Researcher: The target is a DUF2750 domain-containing protein from Bacillales, and the site spans several strands and their neighbouring loops.

Target sequence: MKIQKKLPKYKLQPLRIPSGWETSYNSLTELDPELLNKDDYDKWLNFTEDLLQIKNSKKNILLDVGWYPEADPEGVYGLDVVEDFNWENPVTSFETKQKGELIEKIELLMWQLS

Starting nanobody: EVQLVESGGGLVQPGGSLTLSCAASGSTSGIHAYAWYRQAPGKKRELVAGILNTGIIYYMDSVKGRFTISRDNAKNSVYLQMNSLRAEDTAVYYCTAGTRSDVSYGRGFYWGQGTLVTVSS

Predicted structure:
Amino acid sequence: MKIQKKLPKYKLQPLRIPSGWETSYNSLTELDPELLNKDDYDKWLNFTEDLLQIKNSKKNILLDVGWYPEADPEGVYGLDVVEDFNWENPVTSFETKQKGELIEKIELLMWQLS
Amino acid sequence: EVQLVESGGGLVQPGGSLTLSCAASGSTSGIHAYAWYRQAPGKKRELVAGILNTGIIYYMDSVKGRFTISRDNAKNSVYLQMNSLRAEDTAVYYCTAGTRSDVSYGRGFYWGQGTLVTVSS
Repeated sequence: MKIQKKLPKYKLQPLRIPSGWETSYNSLTELDPELLNKDDYDKWLNFTEDLLQIKNSKKNILLDVGWYPEADPEGVYGLDVVEDFNWENPVTSFETKQKGELIEKIELLMWQLS
Repeated sequence: EVQLVESGGGLVQPGGSLTLSCAASGSTSGIHAYAWYRQAPGKKRELVAGILNTGIIYYMDSVKGRFTISRDNAKNSVYLQMNSLRAEDTAVYYCTAGTRSDVSYGRGFYWGQGTLVTVSS
């Protein structure tokens, strides 16, 4: 029997995405940083600066989510709302260690900015 | 700290082409986005094109189909291929880079010195 070379993948975090928004990039997994041990090194590798990018093409708005610093158990989720690709001056920014709070904020922003 | 150096500007006739290059140095591993801005004399600086490290690309409406942004991660470089150039494209073009390496201190945003593009017959 051949040894499996691929590592197990984690499922993506479900999101309620309203009409008018589309996901451009998604590697936001079901993993909850508050439920991990600091020595879960392989799991922390899923916590990158690029987790989720959702855009509203009609309004040219992008929600951009990452974890900072990358793979660091002491890090946080960061969420930026960017209009017209203006990374110098995001419309708003939000930080949290709590996945539930992050998900609520993402979904709220999509509803508010629709 | 990130340093950005543009090159490739010059004088070109309408309908011509130029390739702008931008080489990044310093703390480049934290770069989240590159963008090209331009500023014509007496006008406000405007965003021309941008590219995220995930490959998502933006173009302003007036350059769509004529300009192509790309990046080479091995060379820490970003490029702007400009085709079918028009007089209205005459401007100083600036390379920019955005970083998100430390959320607690905010994000960094860095500018090159600019490279002049002149489109004239």

Modeller: The structures are modelled, so every effect on binding is a prediction rather than a measurement. Numbering is sequential along each chain, not by an antibody scheme. Initially, the binder's CDR1 meets target Asp50, Asp64 and Trp87, CDR2 lies against Gln53 and Phe85, and CDR3 reaches Tyr68, Asp80 and Trp87.

Researcher: The first trial is I51F/S104D. Binder Ile51 grazes target Phe85, and binder Ser104 has no steady partner. Is the variant worth synthesizing for tighter binding?

Modeller: Probably not; predicted binding looks unchanged. Phe51 still only grazes the target and Asp104 finds no partner, so both seem peripheral.

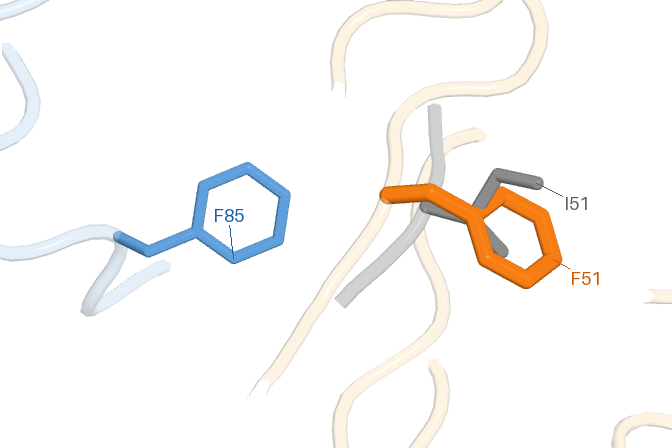
I51F beside target Phe85, with the old side chain gray, the new one orange and target residues blue. The close-ups each come from a single predicted structure, whose polar contacts are dashed; the text follows the consensus of the predictions, so the two can differ.

Researcher: How would you classify V103G/R107W? Binder Val103 rests on target Tyr68, while Arg107 forms a salt bridge with target Asp80, touches Pro90 and hydrogen-bonds to Ser93.

Modeller: Enhancing, by prediction, and it becomes the running best. Trp107 hydrogen-bonds to target Asp80 and lies against Trp87, while Gly103 makes little contact. Binder Tyr105 gains target Glu95, and binder Arg100 loses its bridge to Asp64. The indole may help by combining a donor with a broad aromatic face, though the changes come together.

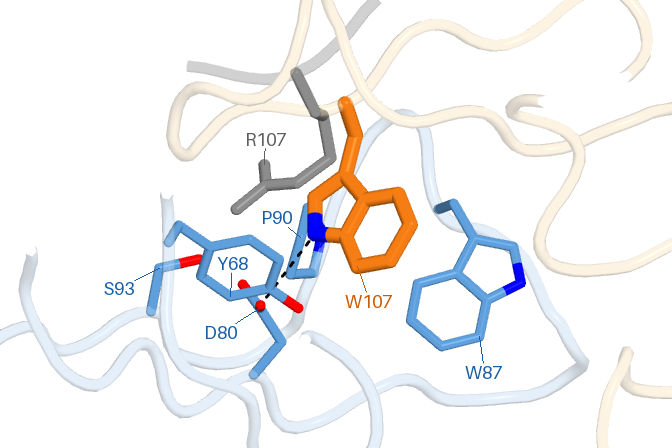
R107W among target Tyr68, Asp80, Trp87, Pro90 and Ser93.

Researcher: Could L52Y/R100I boost binding? Binder Leu52 nestles among target Leu62, Phe85 and Trp87; binder Arg100 pairs with target Glu49 and leans on Tyr68.

Modeller: No, predicted binding falls sharply, and no reliable bound arrangement emerges. Crowding at 52, lost charge at 100 or both could be responsible.

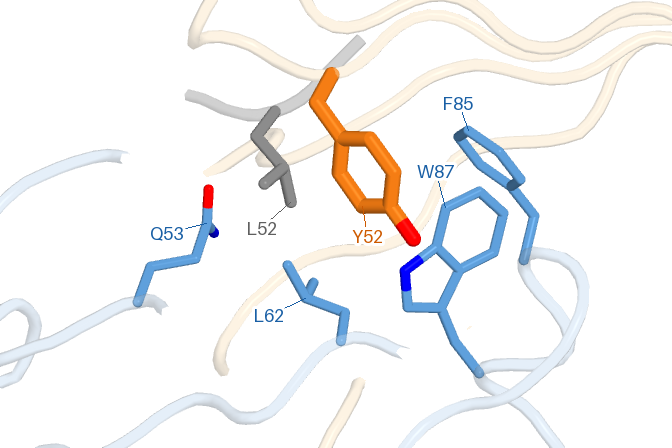
L52Y among target Gln53, Leu62, Phe85 and Trp87.

Researcher: W107F replaces the binder's indole against target Asp80 and Trp87. A help, a hindrance or neither?

Modeller: A large predicted hindrance, with the binder's placement uncertain. Phenylalanine is smaller and cannot donate the hydrogen bond to target Asp80, which may matter.

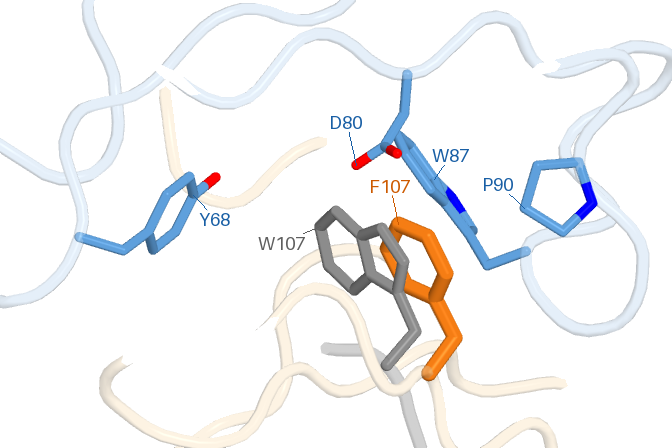
W107F with target Tyr68, Asp80, Trp87 and Pro90.

Researcher: In R100K/S104K, binder Arg100 starts against target Glu49 and Tyr68, and binder Ser104 is unengaged. Does the variant lose affinity?

Modeller: Yes, predicted affinity drops. Lys100 trades the salt bridge with target Glu49 for bridges to Asp50 and Asp64, and Lys104 brushes target Tyr68. These contacts don't readily explain the loss.

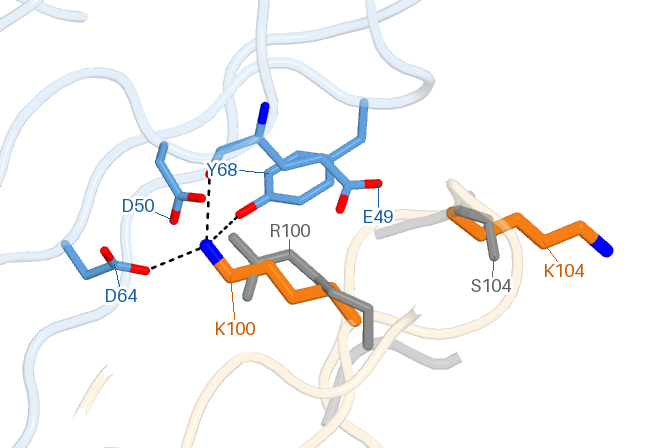
R100K/S104K with target Glu49, Asp50, Asp64 and Tyr68.

Researcher: L52N changes the leucine facing target Leu62, Phe85 and Trp87. Is the binder likely to be stickier?

Modeller: No, it is predicted to be far less sticky, and cannot be placed with confidence. A polar amide probably pays to shed water among those hydrophobic side chains.

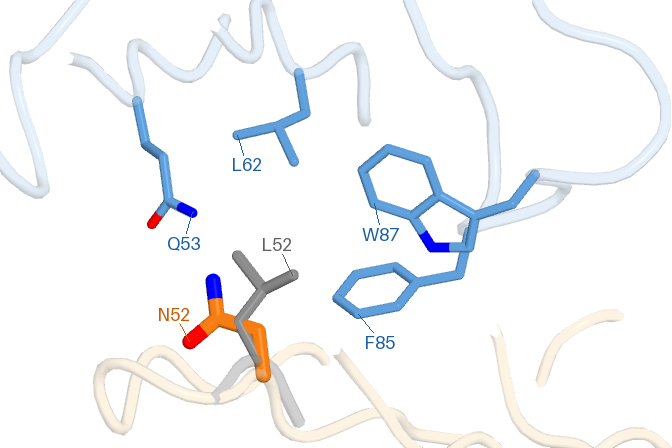
L52N laid onto the earlier design's pose, with target Gln53, Leu62, Phe85 and Trp87.

Researcher: Binder Tyr58 lies against target Asn60 and Phe85. Is Y58W worth making for tighter binding?

Modeller: Probably not; computed binding is about the same. Trp58 keeps both contacts and adds a hydrogen bond to target Asn60, but binder Ile56 loses target Gln53, perhaps offsetting it.

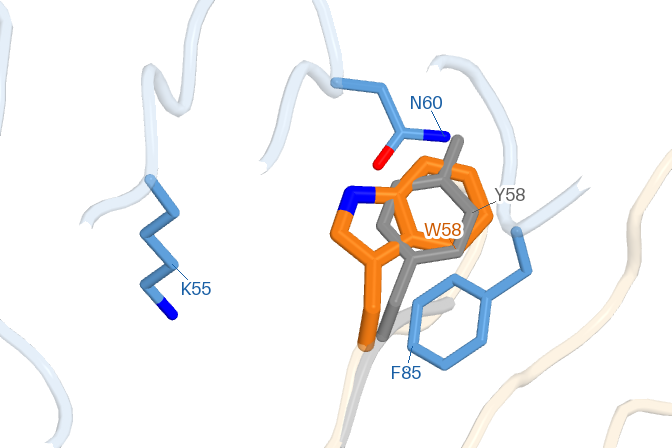
Y58W beside target Lys55, Asn60 and Phe85.

Researcher: Y58L/Y105H changes that same tyrosine and binder Tyr105, which touches target Gly78 and Glu95. Enhancing, neutral or detrimental?

Modeller: Enhancing in the predictions, so both join the running best. Leu58 fits against target Lys55, Ser57, Asn60, Leu62 and Phe85. His105 hydrogen-bonds to target Asp80 and Glu95 and touches Tyr68 and Gly78. The backbone of binder Ile57 also bonds to target Lys55. A closer CDR2 fit and histidine's polar ring could each contribute.

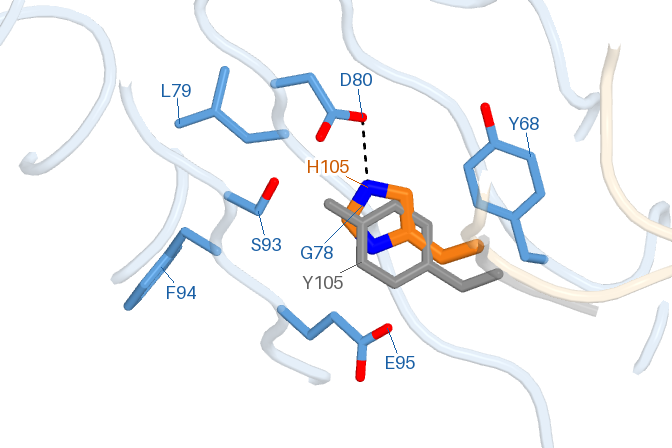
Y105H among target Tyr68, Gly78, Asp80 and Glu95.

Researcher: Could I56T/W107F boost binding? Binder Ile56 touches target Ser24, Tyr25 and Gln53; binder Trp107 holds target Asp80 and Trp87.

Modeller: No, binding is expected to stay level. Thr56 hydrogen-bonds to target Ser24 and Gln53, while Phe107 retains only target Trp87. A gain may be cancelling a loss.

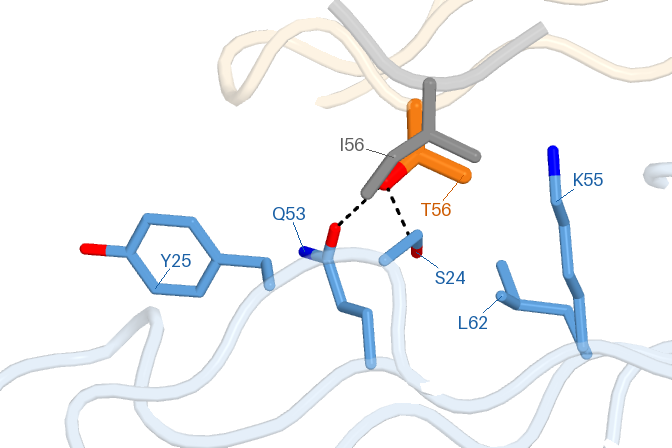
I56T near target Ser24, Tyr25 and Gln53.

Researcher: What is your verdict on W107F/F109Q? Binder Trp107 meets target Asp80 and Trp87, and binder Phe109 covers target Trp87 and Glu88.

Modeller: A severe predicted hindrance, leaving no dependable pose. Reducing two aromatic contacts around target Trp87 may be too costly.

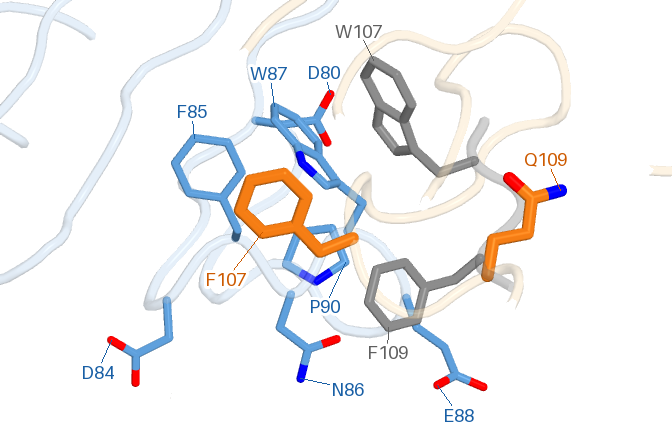
W107F/F109Q laid onto the earlier design's pose, with target Asp80, Trp87 and Glu88.

Researcher: Does I56T/S104R lose affinity? Binder Ile56 sits on target Ser24, Tyr25 and Gln53, and binder Ser104 now skims target Tyr68.

Modeller: No, predicted affinity is preserved, and the running best stays. Thr56 again bonds to target Ser24 and Gln53, Arg104 hardly engages, and binder Leu58 loses target Leu62. The new bonds bring no evident net gain here.

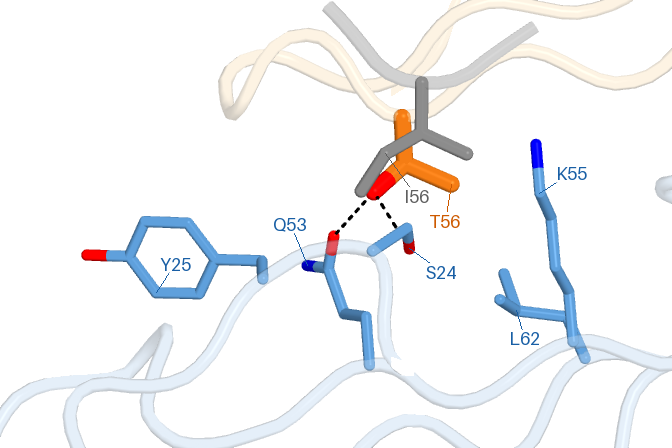
I56T with target Ser24, Gln53 and Leu62.

Researcher: Is T54N/L58Y likely to be stickier? Binder Thr54 touches target Tyr25 and bonds to Gln53; binder Leu58 fills the patch around target Lys55, Asn60 and Phe85.

Modeller: No, less sticky by prediction. Asn54 keeps the hydrogen bond but loses the packing, and Tyr58 reaches only target Phe85. Binder Leu52 also slips off target Trp87. CDR2 seems to fit more loosely, though neither change is isolated.

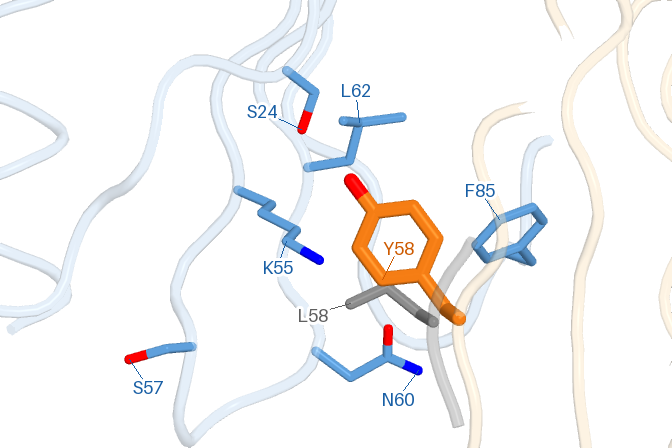
L58Y among target Lys55, Ser57, Asn60, Leu62 and Phe85.

Researcher: Binder Leu52 now contacts target Gln53, Leu62, Phe85 and Trp87. Is L52Y alone worth synthesizing?

Modeller: No, it is predicted to bind far worse. Tyr52 keeps the hydrophobic partners but loses target Gln53, and hydrogen bonds from binder Tyr37 and Ile57 to target Phe85 and Lys55 disappear. The larger ring probably wedges the surfaces apart.

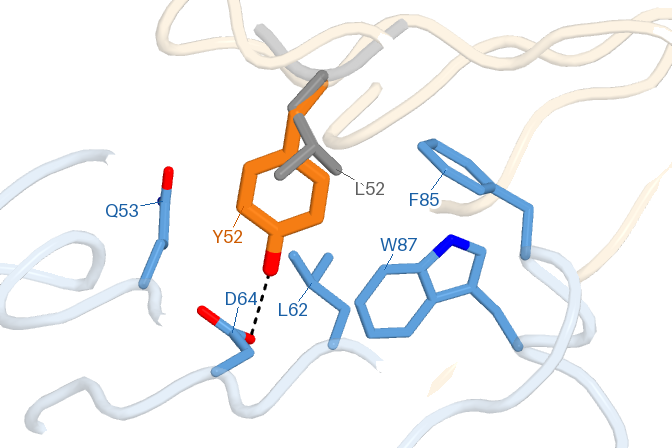
L52Y with target Gln53, Leu62, Asp64, Phe85 and Trp87.

Researcher: Binder Gly103 lightly brushes target Glu49, Tyr68 and Pro69. How would you classify G103V?

Modeller: Neutral, as modelled. Val103 just grazes target Pro69. Since restoring valine matters little, R107W probably supplied the gain when those changes came together.

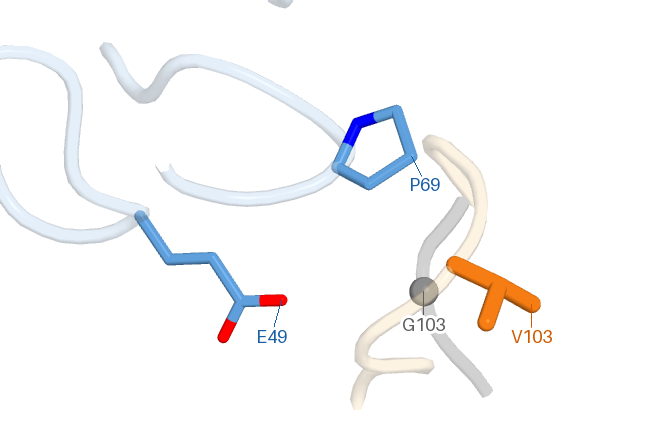
G103V near target Glu49 and Pro69.

Researcher: Could W107F alone boost binding with binder Leu58 and His105 in place? The tryptophan still engages target Asp80 and Trp87.

Modeller: No, predicted binding falls, though less steeply than before. Phe107 keeps target Trp87 but loses Asp80, and binder Arg100 swings from target Glu49 to Asp80. This again suggests that the indole's hydrogen bond and size matter.

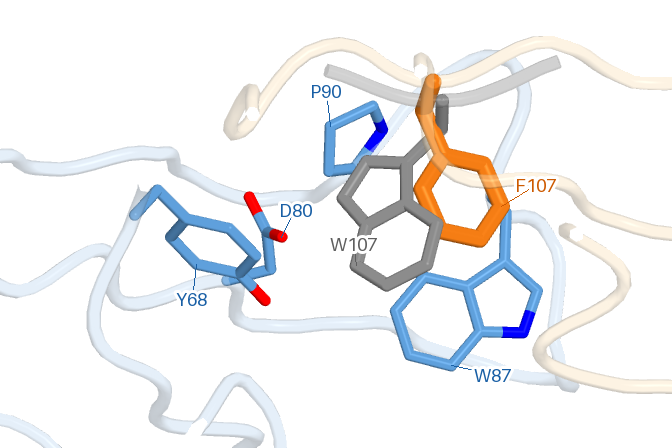
W107F beside target Tyr68, Asp80, Trp87 and Pro90.

Researcher: Is I57T/F109Q a help, a hindrance or neither? Binder Ile57 bonds through its backbone to target Lys55, and binder Phe109 rests on target Trp87 and Glu88.

Modeller: A major predicted hindrance, with no trustworthy placement. Threonine could make the same backbone bond, so suspicion falls on F109Q, though this pair cannot settle it.

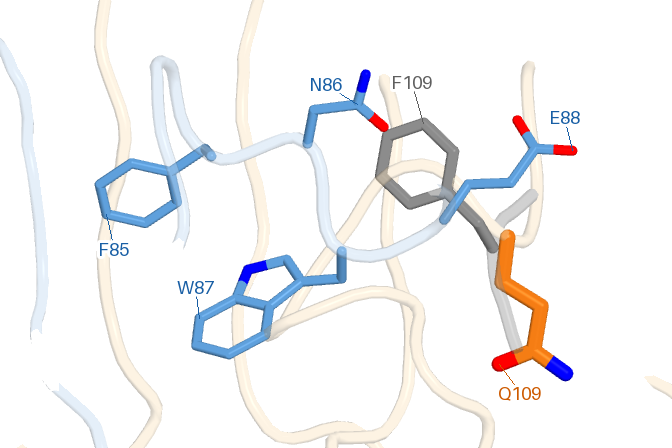
F109Q laid onto the earlier design's pose, near target Trp87 and Glu88.

Researcher: Does F109Q alone, replacing that ring on target Trp87 and Glu88, lose affinity?

Modeller: Yes, the predicted loss is large, and the pose is again uncertain. This change suffices by itself, probably because an amide cannot replace a nonpolar ring against target Trp87.

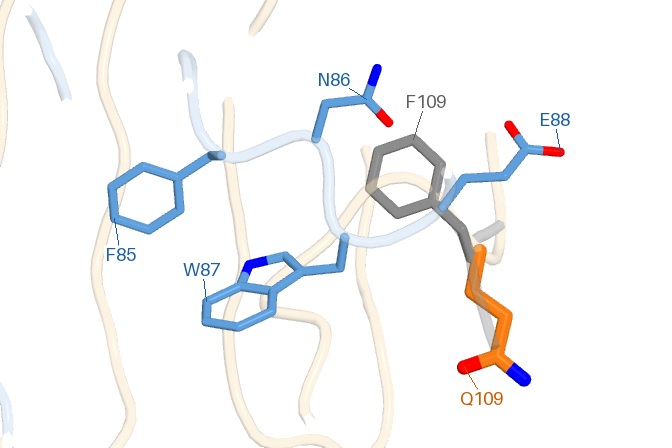
F109Q overlaid on the earlier design's pose, with target Phe85, Asn86, Trp87 and Glu88.

Researcher: Is I56T alone likely to make the binder stickier? The isoleucine still touches target Ser24, Tyr25 and Gln53.

Modeller: Yes, it is predicted to be stickier and becomes the running best. Thr56 hydrogen-bonds to target Ser24 and Gln53, although binder Leu58 loses target Leu62. A hydroxyl seems to suit these polar neighbours. W107F plausibly masked this gain earlier; the contacts don't show why S104R would.

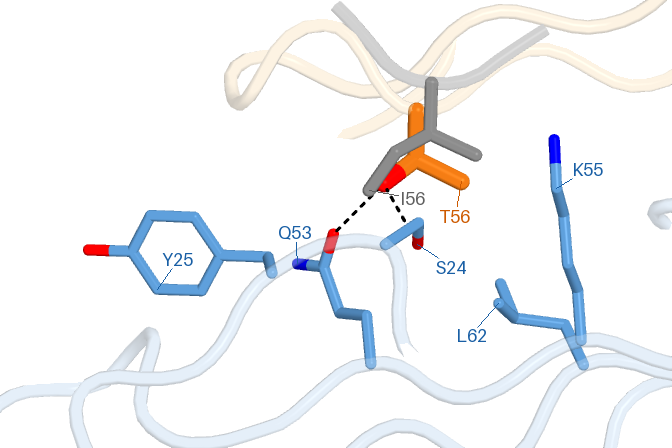
I56T among target Ser24, Tyr25, Gln53, Lys55 and Leu62.

Researcher: Binder Phe109 remains against target Trp87 and Glu88. Is F109T worth making for tighter binding?

Modeller: No, it is expected to bind far worse. Thr109 touches target Glu88 and bonds to it through the backbone, but loses Trp87. Binder His32 also loses target Asp64 and Trp87, and binder Ala33 loses target Phe85. The ring may therefore help seat CDR1 too.

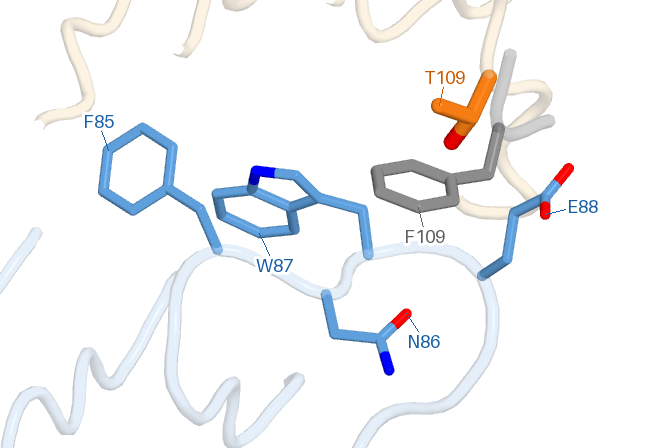
F109T beside target Phe85, Asn86, Trp87 and Glu88.

Researcher: Which design is best overall?

Modeller: The one carrying I56T/Y58L/V103G/Y105H/R107W. It is predicted to bind far better than the start, with a confidently modelled interface.

Its sequence: EVQLVESGGGLVQPGGSLTLSCAASGSTSGIHAYAWYRQAPGKKRELVAGILNTGTILYMDSVKGRFTISRDNAKNSVYLQMNSLRAEDTAVYYCTAGTRSDGSHGWGFYWGQGTLVTVSS

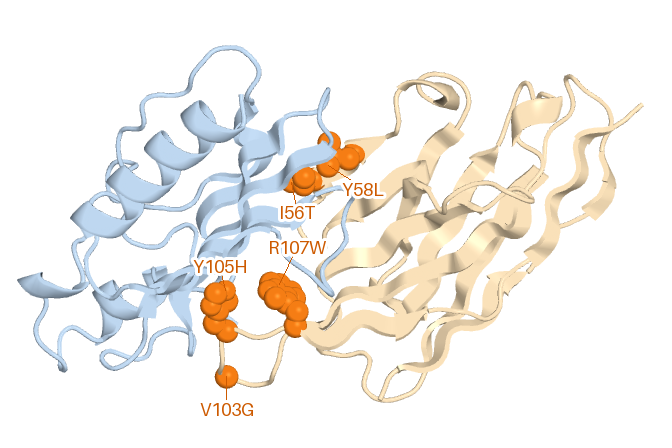
The final complex, with the target pale blue, the binder pale orange and side chains that differ from the start as orange spheres.

Researcher: What does this target want from a binder?

Modeller: The predictions favor well-fitted nonpolar groups around target Phe85 and Trp87. On the binder, that means leucine at 52, phenylalanine at 109 and tryptophan at 107, which also bonds to target Asp80.

Around that core, they favor polar partners, most clearly binder Thr56 for target Ser24 and Gln53. Binder Leu58 and His105 are favored as a pair, the first packing near target Phe85 and the second bonding to target Asp80 and Glu95. Binder Thr54 at target Gln53 and binder Arg100 at acidic target Glu49 and Asp50 look worth keeping, though neither is changed alone. Binder positions 51, 103 and 104 seem to contribute little.

The predictions argue against tyrosine's bulk or asparagine's polarity at 52, shrinking 107 to phenylalanine, and trading the ring at 109 for a polar side chain.